The target is vertebrate profilin: MSAWQPYIDNLMADKTCQNATIVGCQTRSVWASTPGPFASISPAEIDMLLTKDRSSLFTNGITLAGQKCSVIRDNLFVETEWTMDIRTKNQSGGPTYNIAVSKSNQTLVIVEAKEGVHGGVINKKVFEMGDYLRKSGY

The starting nanobody, numbered sequentially along its chain, is: QLQLVESGGGLVQAGGSMRLSCAASGTFSFLLLGWHRQAPGKQRELVAKIFLEATIYDDSVKGRFTISRDNTKNTVYLQMNSLKVEDTAVYYCAARRFFTSTEIYWGQGTQVTVSS

Co-folded model of the target and the binder:
Amino acid sequence: MSAWQPYIDNLMADKTCQNATIVGCQTRSVWASTPGPFASISPAEIDMLLTKDRSSLFTNGITLAGQKCSVIRDNLFVETEWTMDIRTKNQSGGPTYNIAVSKSNQTLVIVEAKEGVHGGVINKKVFEMGDYLRKSGY
Amino acid sequence: QLQLVESGGGLVQAGGSMRLSCAASGTFSFLLLGWHRQAPGKQRELVAKIFLEATIYDDSVKGRFTISRDNTKNTVYLQMNSLKVEDTAVYYCAARRFFTSTEIYWGQGTQVTVSS
């Protein structure tokens, strides 16, 4: 079990989220995740989250573990904010899920909400974890 | 529910060392744990926090104080070195669930007095 797994357990503890992962920015690899799709987020998908060309994210959308998503709000490189809000797409008319991302110096903290959970709830969650990691040297 | 009991305070000369302990009853591993202090006439202020292995210190204590935890004893510690008269305060152990919790669980406090 990764030394980072307890952080995933913490993110999942209030049962607002269905998926969580912590990714190393430098290695572009998953350090720990919930079982399932967020364990399979690719280095290319991580590179897109970290792109310098932020406007292209709104035009082109992104994928996470192959799931197509829209970028709703992007403050990932905005000092003191460091968060990004994303929503999954469903072309068949089924449910969509909010996703929030927070960046620290070394990590991306990413969670996917359960159906019906507001993006603001999970944005605060990842912000607090990311801020803590940044202030503690990660 | 969660109870926190501090110990280890007392009188110490400036330049000395002291270790505070805080024993927790209940689930320990998922809590953000910390030490705060309140000097007479002042607001309670953060000293240090710990979550799992990650620590944060107030600038006034960096390099002098060390927060740590012992999961086998459900105890968090504050090692205080190079103590100054300005460190005189009641020290409180604190816990909260990380994220969105407005509930902070406080111990009753332990007096630390640093004499010149």

Every structure and every effect on binding described here is computed rather than measured.

The first candidate carries p.Phe51Ile in the binder's CDR2; predicted affinity falls sharply relative to the starting design. Phe51 rests against the target's Tyr7, Asn10 and Tyr132 and makes a backbone hydrogen bond to Tyr132. With isoleucine, no reliable complex is modelled. A smaller, branched side chain probably cannot span these residues as the flat ring does.

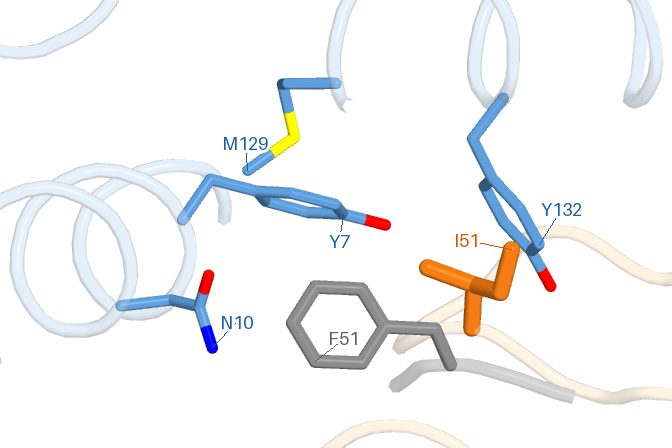
Binder p.Phe51Ile laid onto the earlier pose, with the old side chain gray, the new one orange and target Tyr7, Asn10, Met129 and Tyr132 blue. Throughout, dashed lines are the polar contacts of just the one model drawn; the discussion ignores those that don't recur across predictions.

What p.Ala54Val in CDR2 and p.Arg96Glu in CDR3 do together is greatly reduce predicted binding. Ala54 touches the target's Tyr132 and forms a backbone hydrogen bond with it, while Arg96 has no consistent partner on profilin. The candidate cannot be placed with confidence, so the added branching and the charge reversal both remain possible causes.

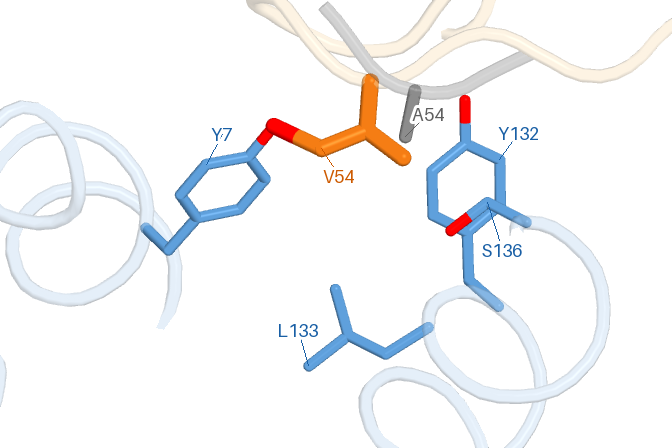
Binder p.Ala54Val beside target Tyr7, Tyr132, Leu133 and Ser136.

The pair p.Phe30Asn in CDR1 and p.Ala54Leu in CDR2 seems to help predicted binding a great deal. Phe30 lies against the target's Asp9, whereas Asn30 only grazes Pro6 and Asn10. Leu54 keeps the backbone hydrogen bond to target Tyr132 and reaches Trp4, Tyr7, Ser136 and Tyr138. Filling this largely aromatic pocket is a plausible source of the gain, though the two effects are not separated here. Both replacements are carried forward.

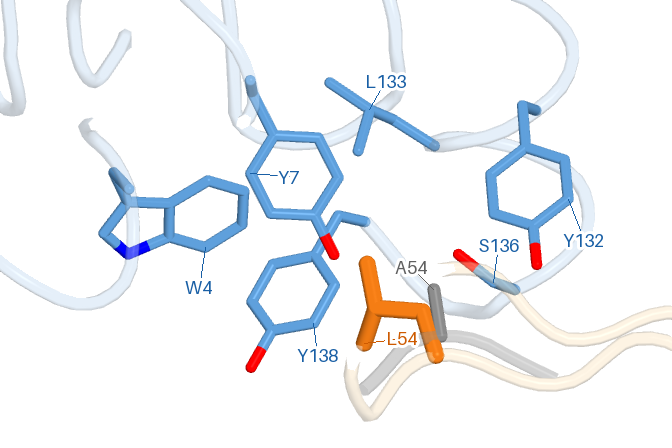
Binder p.Ala54Leu among target Trp4, Tyr7, Tyr132, Ser136 and Tyr138.

Applied to the best design so far, p.Phe98Ala in CDR3 strongly disfavors modelled binding. The ring lies on the target's Ala13 and Asp14, while alanine merely brushes Asn10. A methyl group likely buries too little surface to hold this part of the loop against profilin.

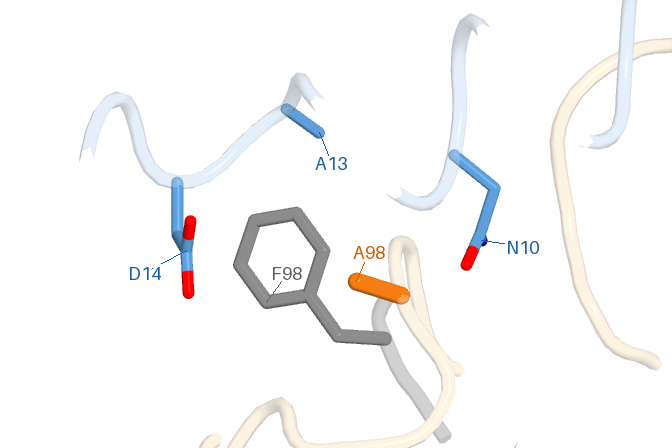
Binder p.Phe98Ala near target Asn10, Ala13 and Asp14.

With p.Glu103Gly in the binder's CDR3, predicted affinity increases relative to the best design so far. Neither residue makes lasting contact with the target, but the binder's Phe98 gains packing against target Met129. The effect may be indirect, with glycine's flexibility or the loss of a charge letting the loop settle differently. Gly103 is kept.

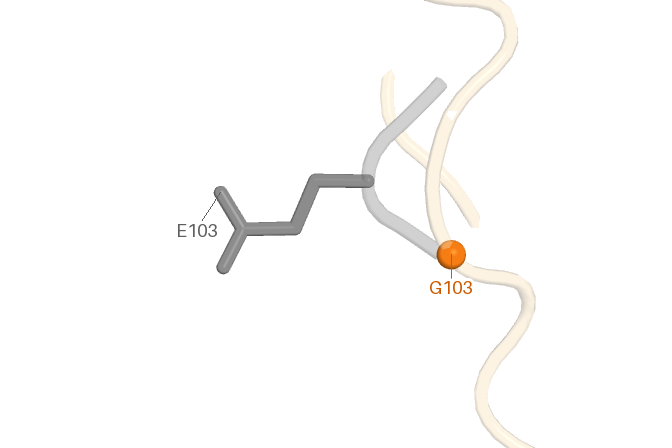
Binder p.Glu103Gly, with no target residue close enough to draw.

What p.Phe51Ile does on this updated background is cut predicted binding severely. Phe51 now contacts the target's Met129 as well as Tyr7, Asn10 and Tyr132, and isoleucine again leaves no dependable pose. The gains elsewhere apparently do not make up for losing the ring.

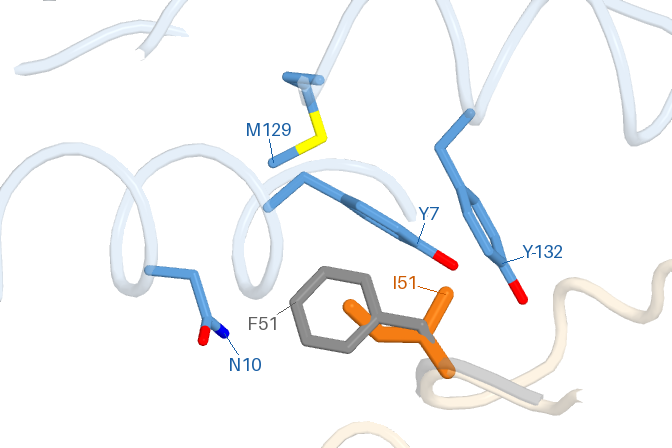
Binder p.Phe51Ile laid onto the earlier pose, with target Tyr7, Asn10, Met129 and Tyr132.

The CDR1 replacement p.Leu32Val seems not to matter for predicted binding. Leucine sits against the target's Tyr132, which the shorter valine hardly reaches, and the binder's Phe99 picks up a backbone hydrogen bond to target Glu128. Either the leucine contact is worth little or the two changes offset each other. Leu32 stays.

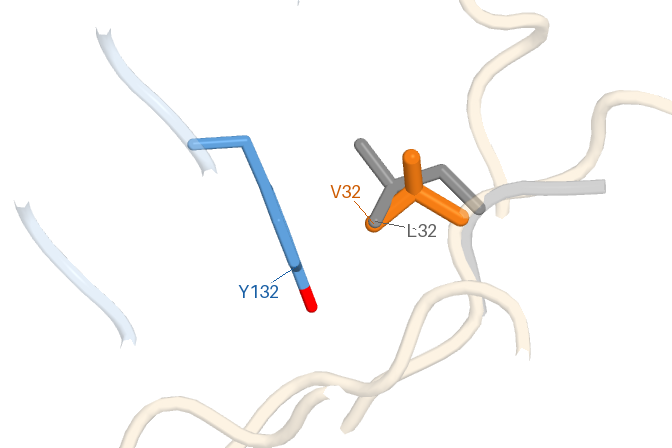
Binder p.Leu32Val beside target Tyr132.

Applied to the best design so far, p.Leu54Ser heavily disfavors computed binding. Serine retains the packing and backbone hydrogen bond with target Tyr132 and adds a hydrogen bond to Tyr7, but gives up leucine's packing against Trp4, Tyr7 and Tyr138. The binder's Glu53 also loses its backbone hydrogen bond to Tyr7. This single replacement suggests that nonpolar bulk in the pocket is worth more than a new polar contact.

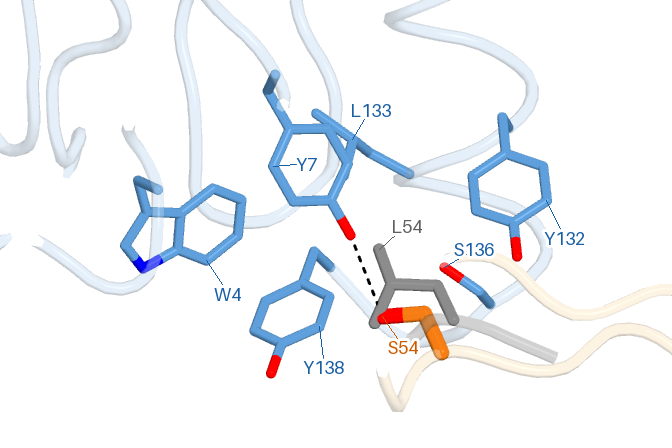
Binder p.Leu54Ser among target Trp4, Tyr7, Tyr132 and Tyr138.

The next candidate combines p.Leu52Arg and p.Leu54Ile in CDR2; predicted affinity drops far below that of the best design so far. Leu52 covers the target's Pro6 and Tyr7, and Leu54 occupies the adjoining aromatic pocket. No convincing complex emerges once both are replaced. Arginine brings charge to a nonpolar patch and isoleucine branches closer to the backbone, so either could be responsible.

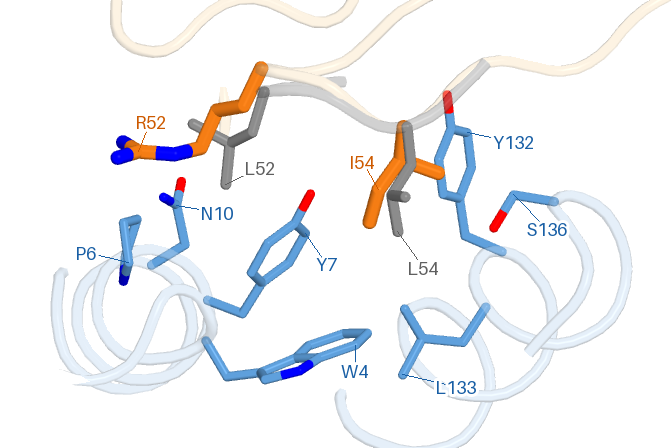
Binder p.Leu52Arg and p.Leu54Ile laid onto the earlier pose, with target Trp4, Pro6, Tyr7 and Tyr132.

What p.Ile50Asn in CDR2 and p.Phe99Ile in CDR3 do, basically, is reduce predicted binding by a wide margin. Binder position 50 only skims target Tyr132 with either residue. Phe99 lies against the target's Asn10, Leu11, Lys125, Glu128 and Met129; Ile99 loses Leu11 and Lys125, touching Glu128, Met129 and Tyr132 and making a backbone hydrogen bond to Asn10.

Other contacts shift too. Binder Phe98 moves from target Glu128 to Ala13 and Asp14, and binder Arg97 gains a backbone hydrogen bond to Asn10, while the binder's Leu32 and Glu53 lose their holds on Tyr132 and Tyr7, respectively. The rearrangement cannot be assigned to one replacement.

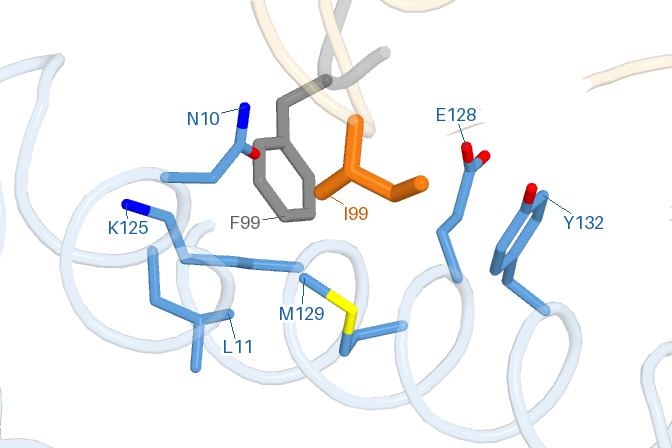
Binder p.Phe99Ile among target Asn10, Leu11, Lys125, Glu128, Met129 and Tyr132.

In CDR2, p.Leu52Gly seems to hurt predicted binding badly. Without a side chain, the position no longer covers the target's Pro6 and scarcely meets Tyr7. Binder Leu54 also stops packing against target Tyr132, although binder Phe98 gains contact with Asn10. Leu52 probably both buries target surface and helps keep its loop in shape.

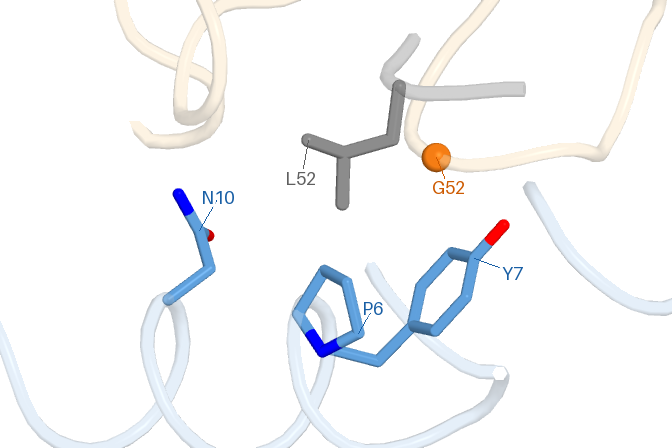
Binder p.Leu52Gly near target Pro6, Tyr7 and Asn10.

Introduced into the best design so far, p.Ile56Gln in CDR2 strongly disfavors predicted binding. Both side chains lie along the target helix at Tyr132, Lys135 and Ser136, and glutamine adds hydrogen bonds to Ser136 and the backbone of Tyr132. The contacts alone do not explain the loss. The new bonds may fail to repay the cost of stripping water from the amide.

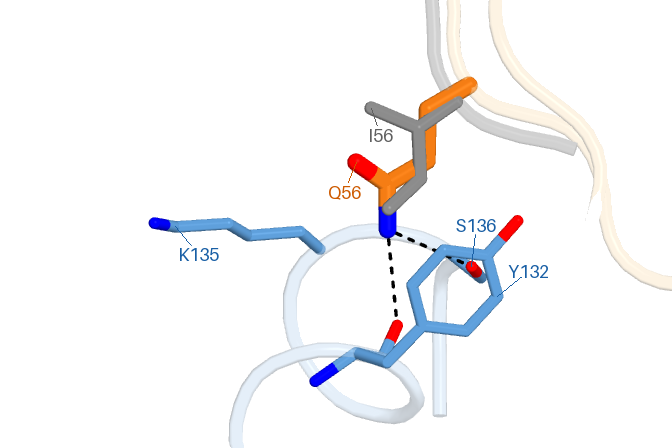
Binder p.Ile56Gln beside target Tyr132, Lys135 and Ser136.

With p.Phe51Asp on the binder, computed affinity is much lower than in the best design so far. The ring that bridges the target's Tyr7, Asn10, Met129 and Tyr132 gives way to a short carboxylate, and no trustworthy pose results. Since nonpolar isoleucine also fares poorly, the site appears to need the ring's size and shape as well as its hydrophobicity.

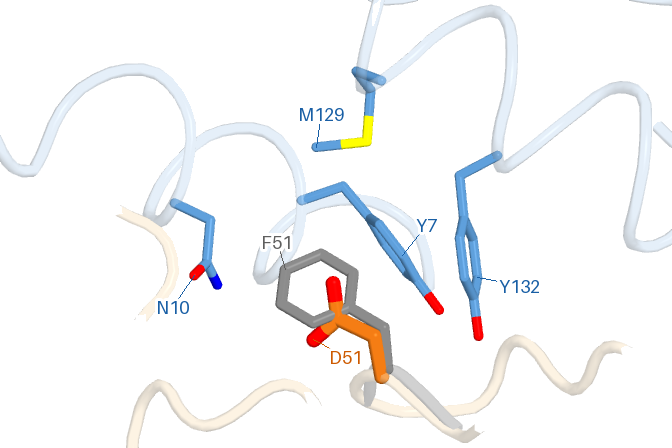
Binder p.Phe51Asp laid onto the earlier pose, with target Tyr7, Asn10, Met129 and Tyr132.

What p.Thr100Asp in CDR3 does is boost predicted binding. Thr100 touches the target's Lys124 and Glu128 in the starting design, but by this stage it has no stable contact, and neither does aspartate. Direct contacts therefore offer no explanation, though longer-range attraction to the target's Lys124 and Lys125 is conceivable. Asp100 is carried forward.

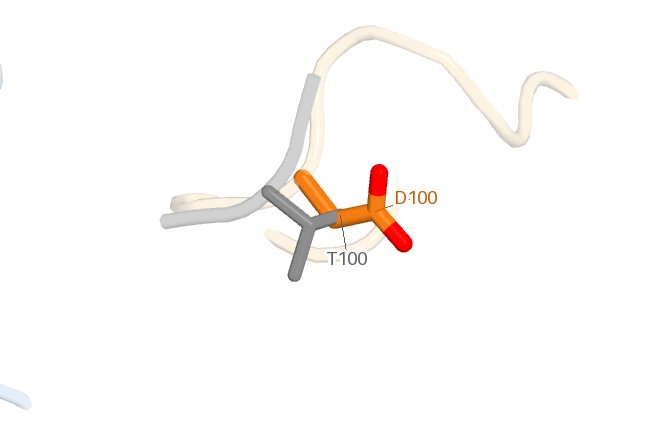
Binder p.Thr100Asp, with no target residue near enough to show.

The replacement p.Phe98Tyr seems to do major harm to modelled binding. In the best design so far, this CDR3 ring nestles against the target's Glu128, Met129 and Tyr132; with tyrosine, the binder has no well-defined placement. The only addition is a hydroxyl, which may lack room or a hydrogen-bonding partner there.

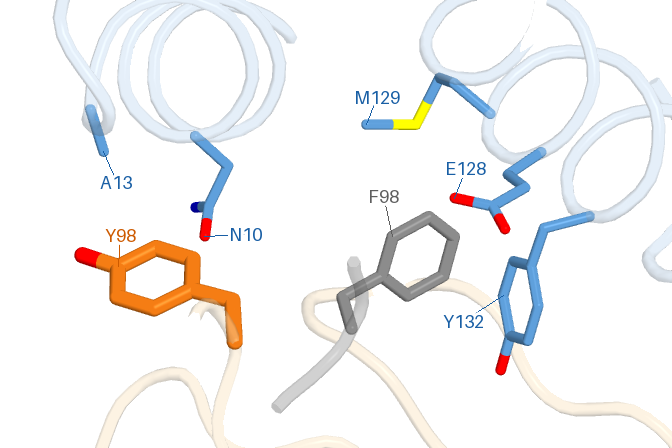
Binder p.Phe98Tyr laid onto the earlier pose, with target Asn10, Ala13, Glu128, Met129 and Tyr132.

Applied to the best design so far, p.Ile56Trp greatly disfavors predicted binding. Isoleucine fits against the target's Tyr132, Lys135 and Ser136, whereas the tryptophan candidate yields no reliable complex. The indole is probably too bulky for the space between CDR2 and the helix.

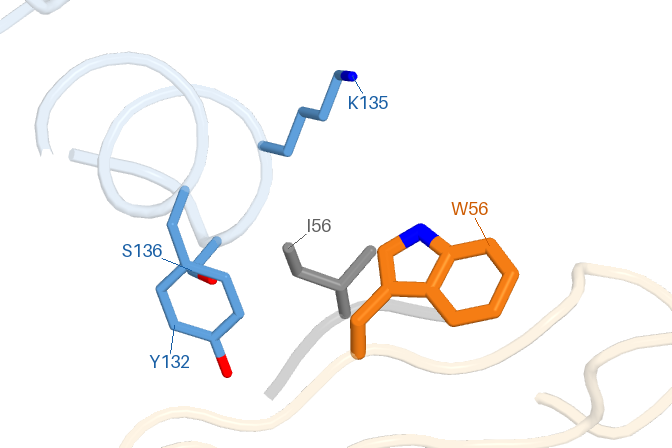
Binder p.Ile56Trp beside target Tyr132, Lys135 and Ser136.

Another candidate carries p.Phe98Asn; predicted affinity decreases steeply relative to the best design so far. Asparagine leaves the target's Glu128, Met129 and Tyr132 and only grazes Asn10 and Asp14. Binder Phe99 trades target Leu11 and Lys125 for Tyr132, and binder Glu53 loses its backbone hydrogen bond to Tyr7. Taken with alanine and tyrosine, this suggests that position 98 needs a large, wholly nonpolar side chain.

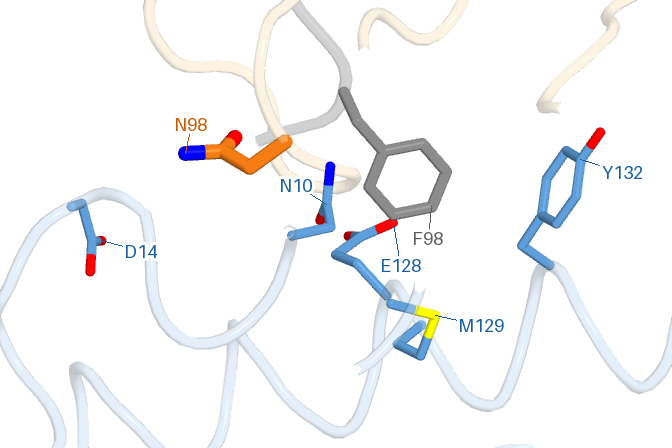
Binder p.Phe98Asn among target Asn10, Asp14, Glu128, Met129 and Tyr132.

What p.Ile56Gln does with Asp100 in place is reduce predicted binding, plainly though less steeply than before. Glutamine again keeps isoleucine's contacts with target Tyr132, Lys135 and Ser136 and adds hydrogen bonds to Ser136 and the Tyr132 backbone. On both backgrounds, those bonds appear a poor exchange for a compact nonpolar side chain.

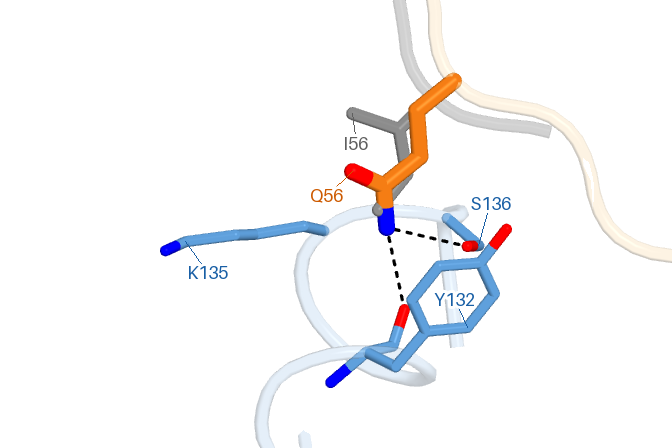
Binder p.Ile56Gln with target Tyr132, Lys135 and Ser136.

The best design overall carries p.Phe30Asn, p.Ala54Leu, p.Thr100Asp and p.Glu103Gly. Its interface is modelled with confidence, and it is predicted to bind far better than the start. Its sequence is: QLQLVESGGGLVQAGGSMRLSCAASGTFSNLLLGWHRQAPGKQRELVAKIFLELTIYDDSVKGRFTISRDNTKNTVYLQMNSLKVEDTAVYYCAARRFFDSTGIYWGQGTQVTVSS

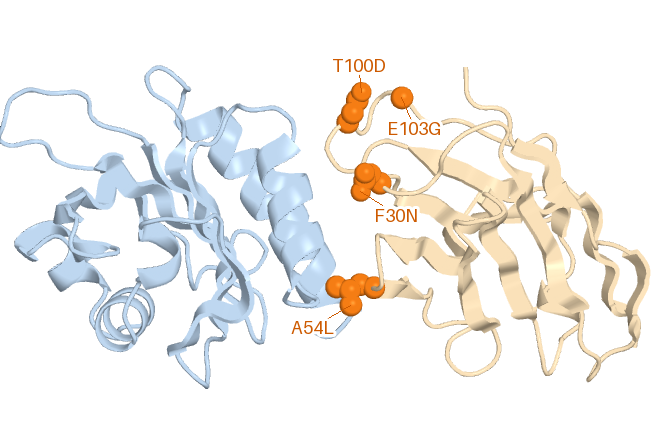
The whole final complex, with profilin pale blue, the binder pale orange and the side chains that differ from the start as orange spheres.

The predictions favor a binder that lays well-fitted nonpolar side chains across two helical stretches of profilin, Trp4 to Leu11 and Lys125 to Ser136, with Tyr7 and Tyr132 as the main partners. In the binder's CDR2, that means phenylalanine at 51 bridging the helices, leucine at 52 over Pro6 and Tyr7, leucine at 54 reaching Trp4 and Tyr138, and compact isoleucine at 56. Backbone hydrogen bonds from binder positions 51, 53 and 54 accompany this packing. In CDR3, phenylalanine is favored at 98, against target Glu128, Met129 and Tyr132, and probably at 99, which is only replaced as part of a pair. The binder's Asp100 and Gly103 help without steady contact, and position 32 tolerates valine.

The predictions disfavor shrinking the core side chains, exchanging them for polar or charged ones even where hydrogen bonds form, and enlarging them with tryptophan at 56 or tyrosine at 98.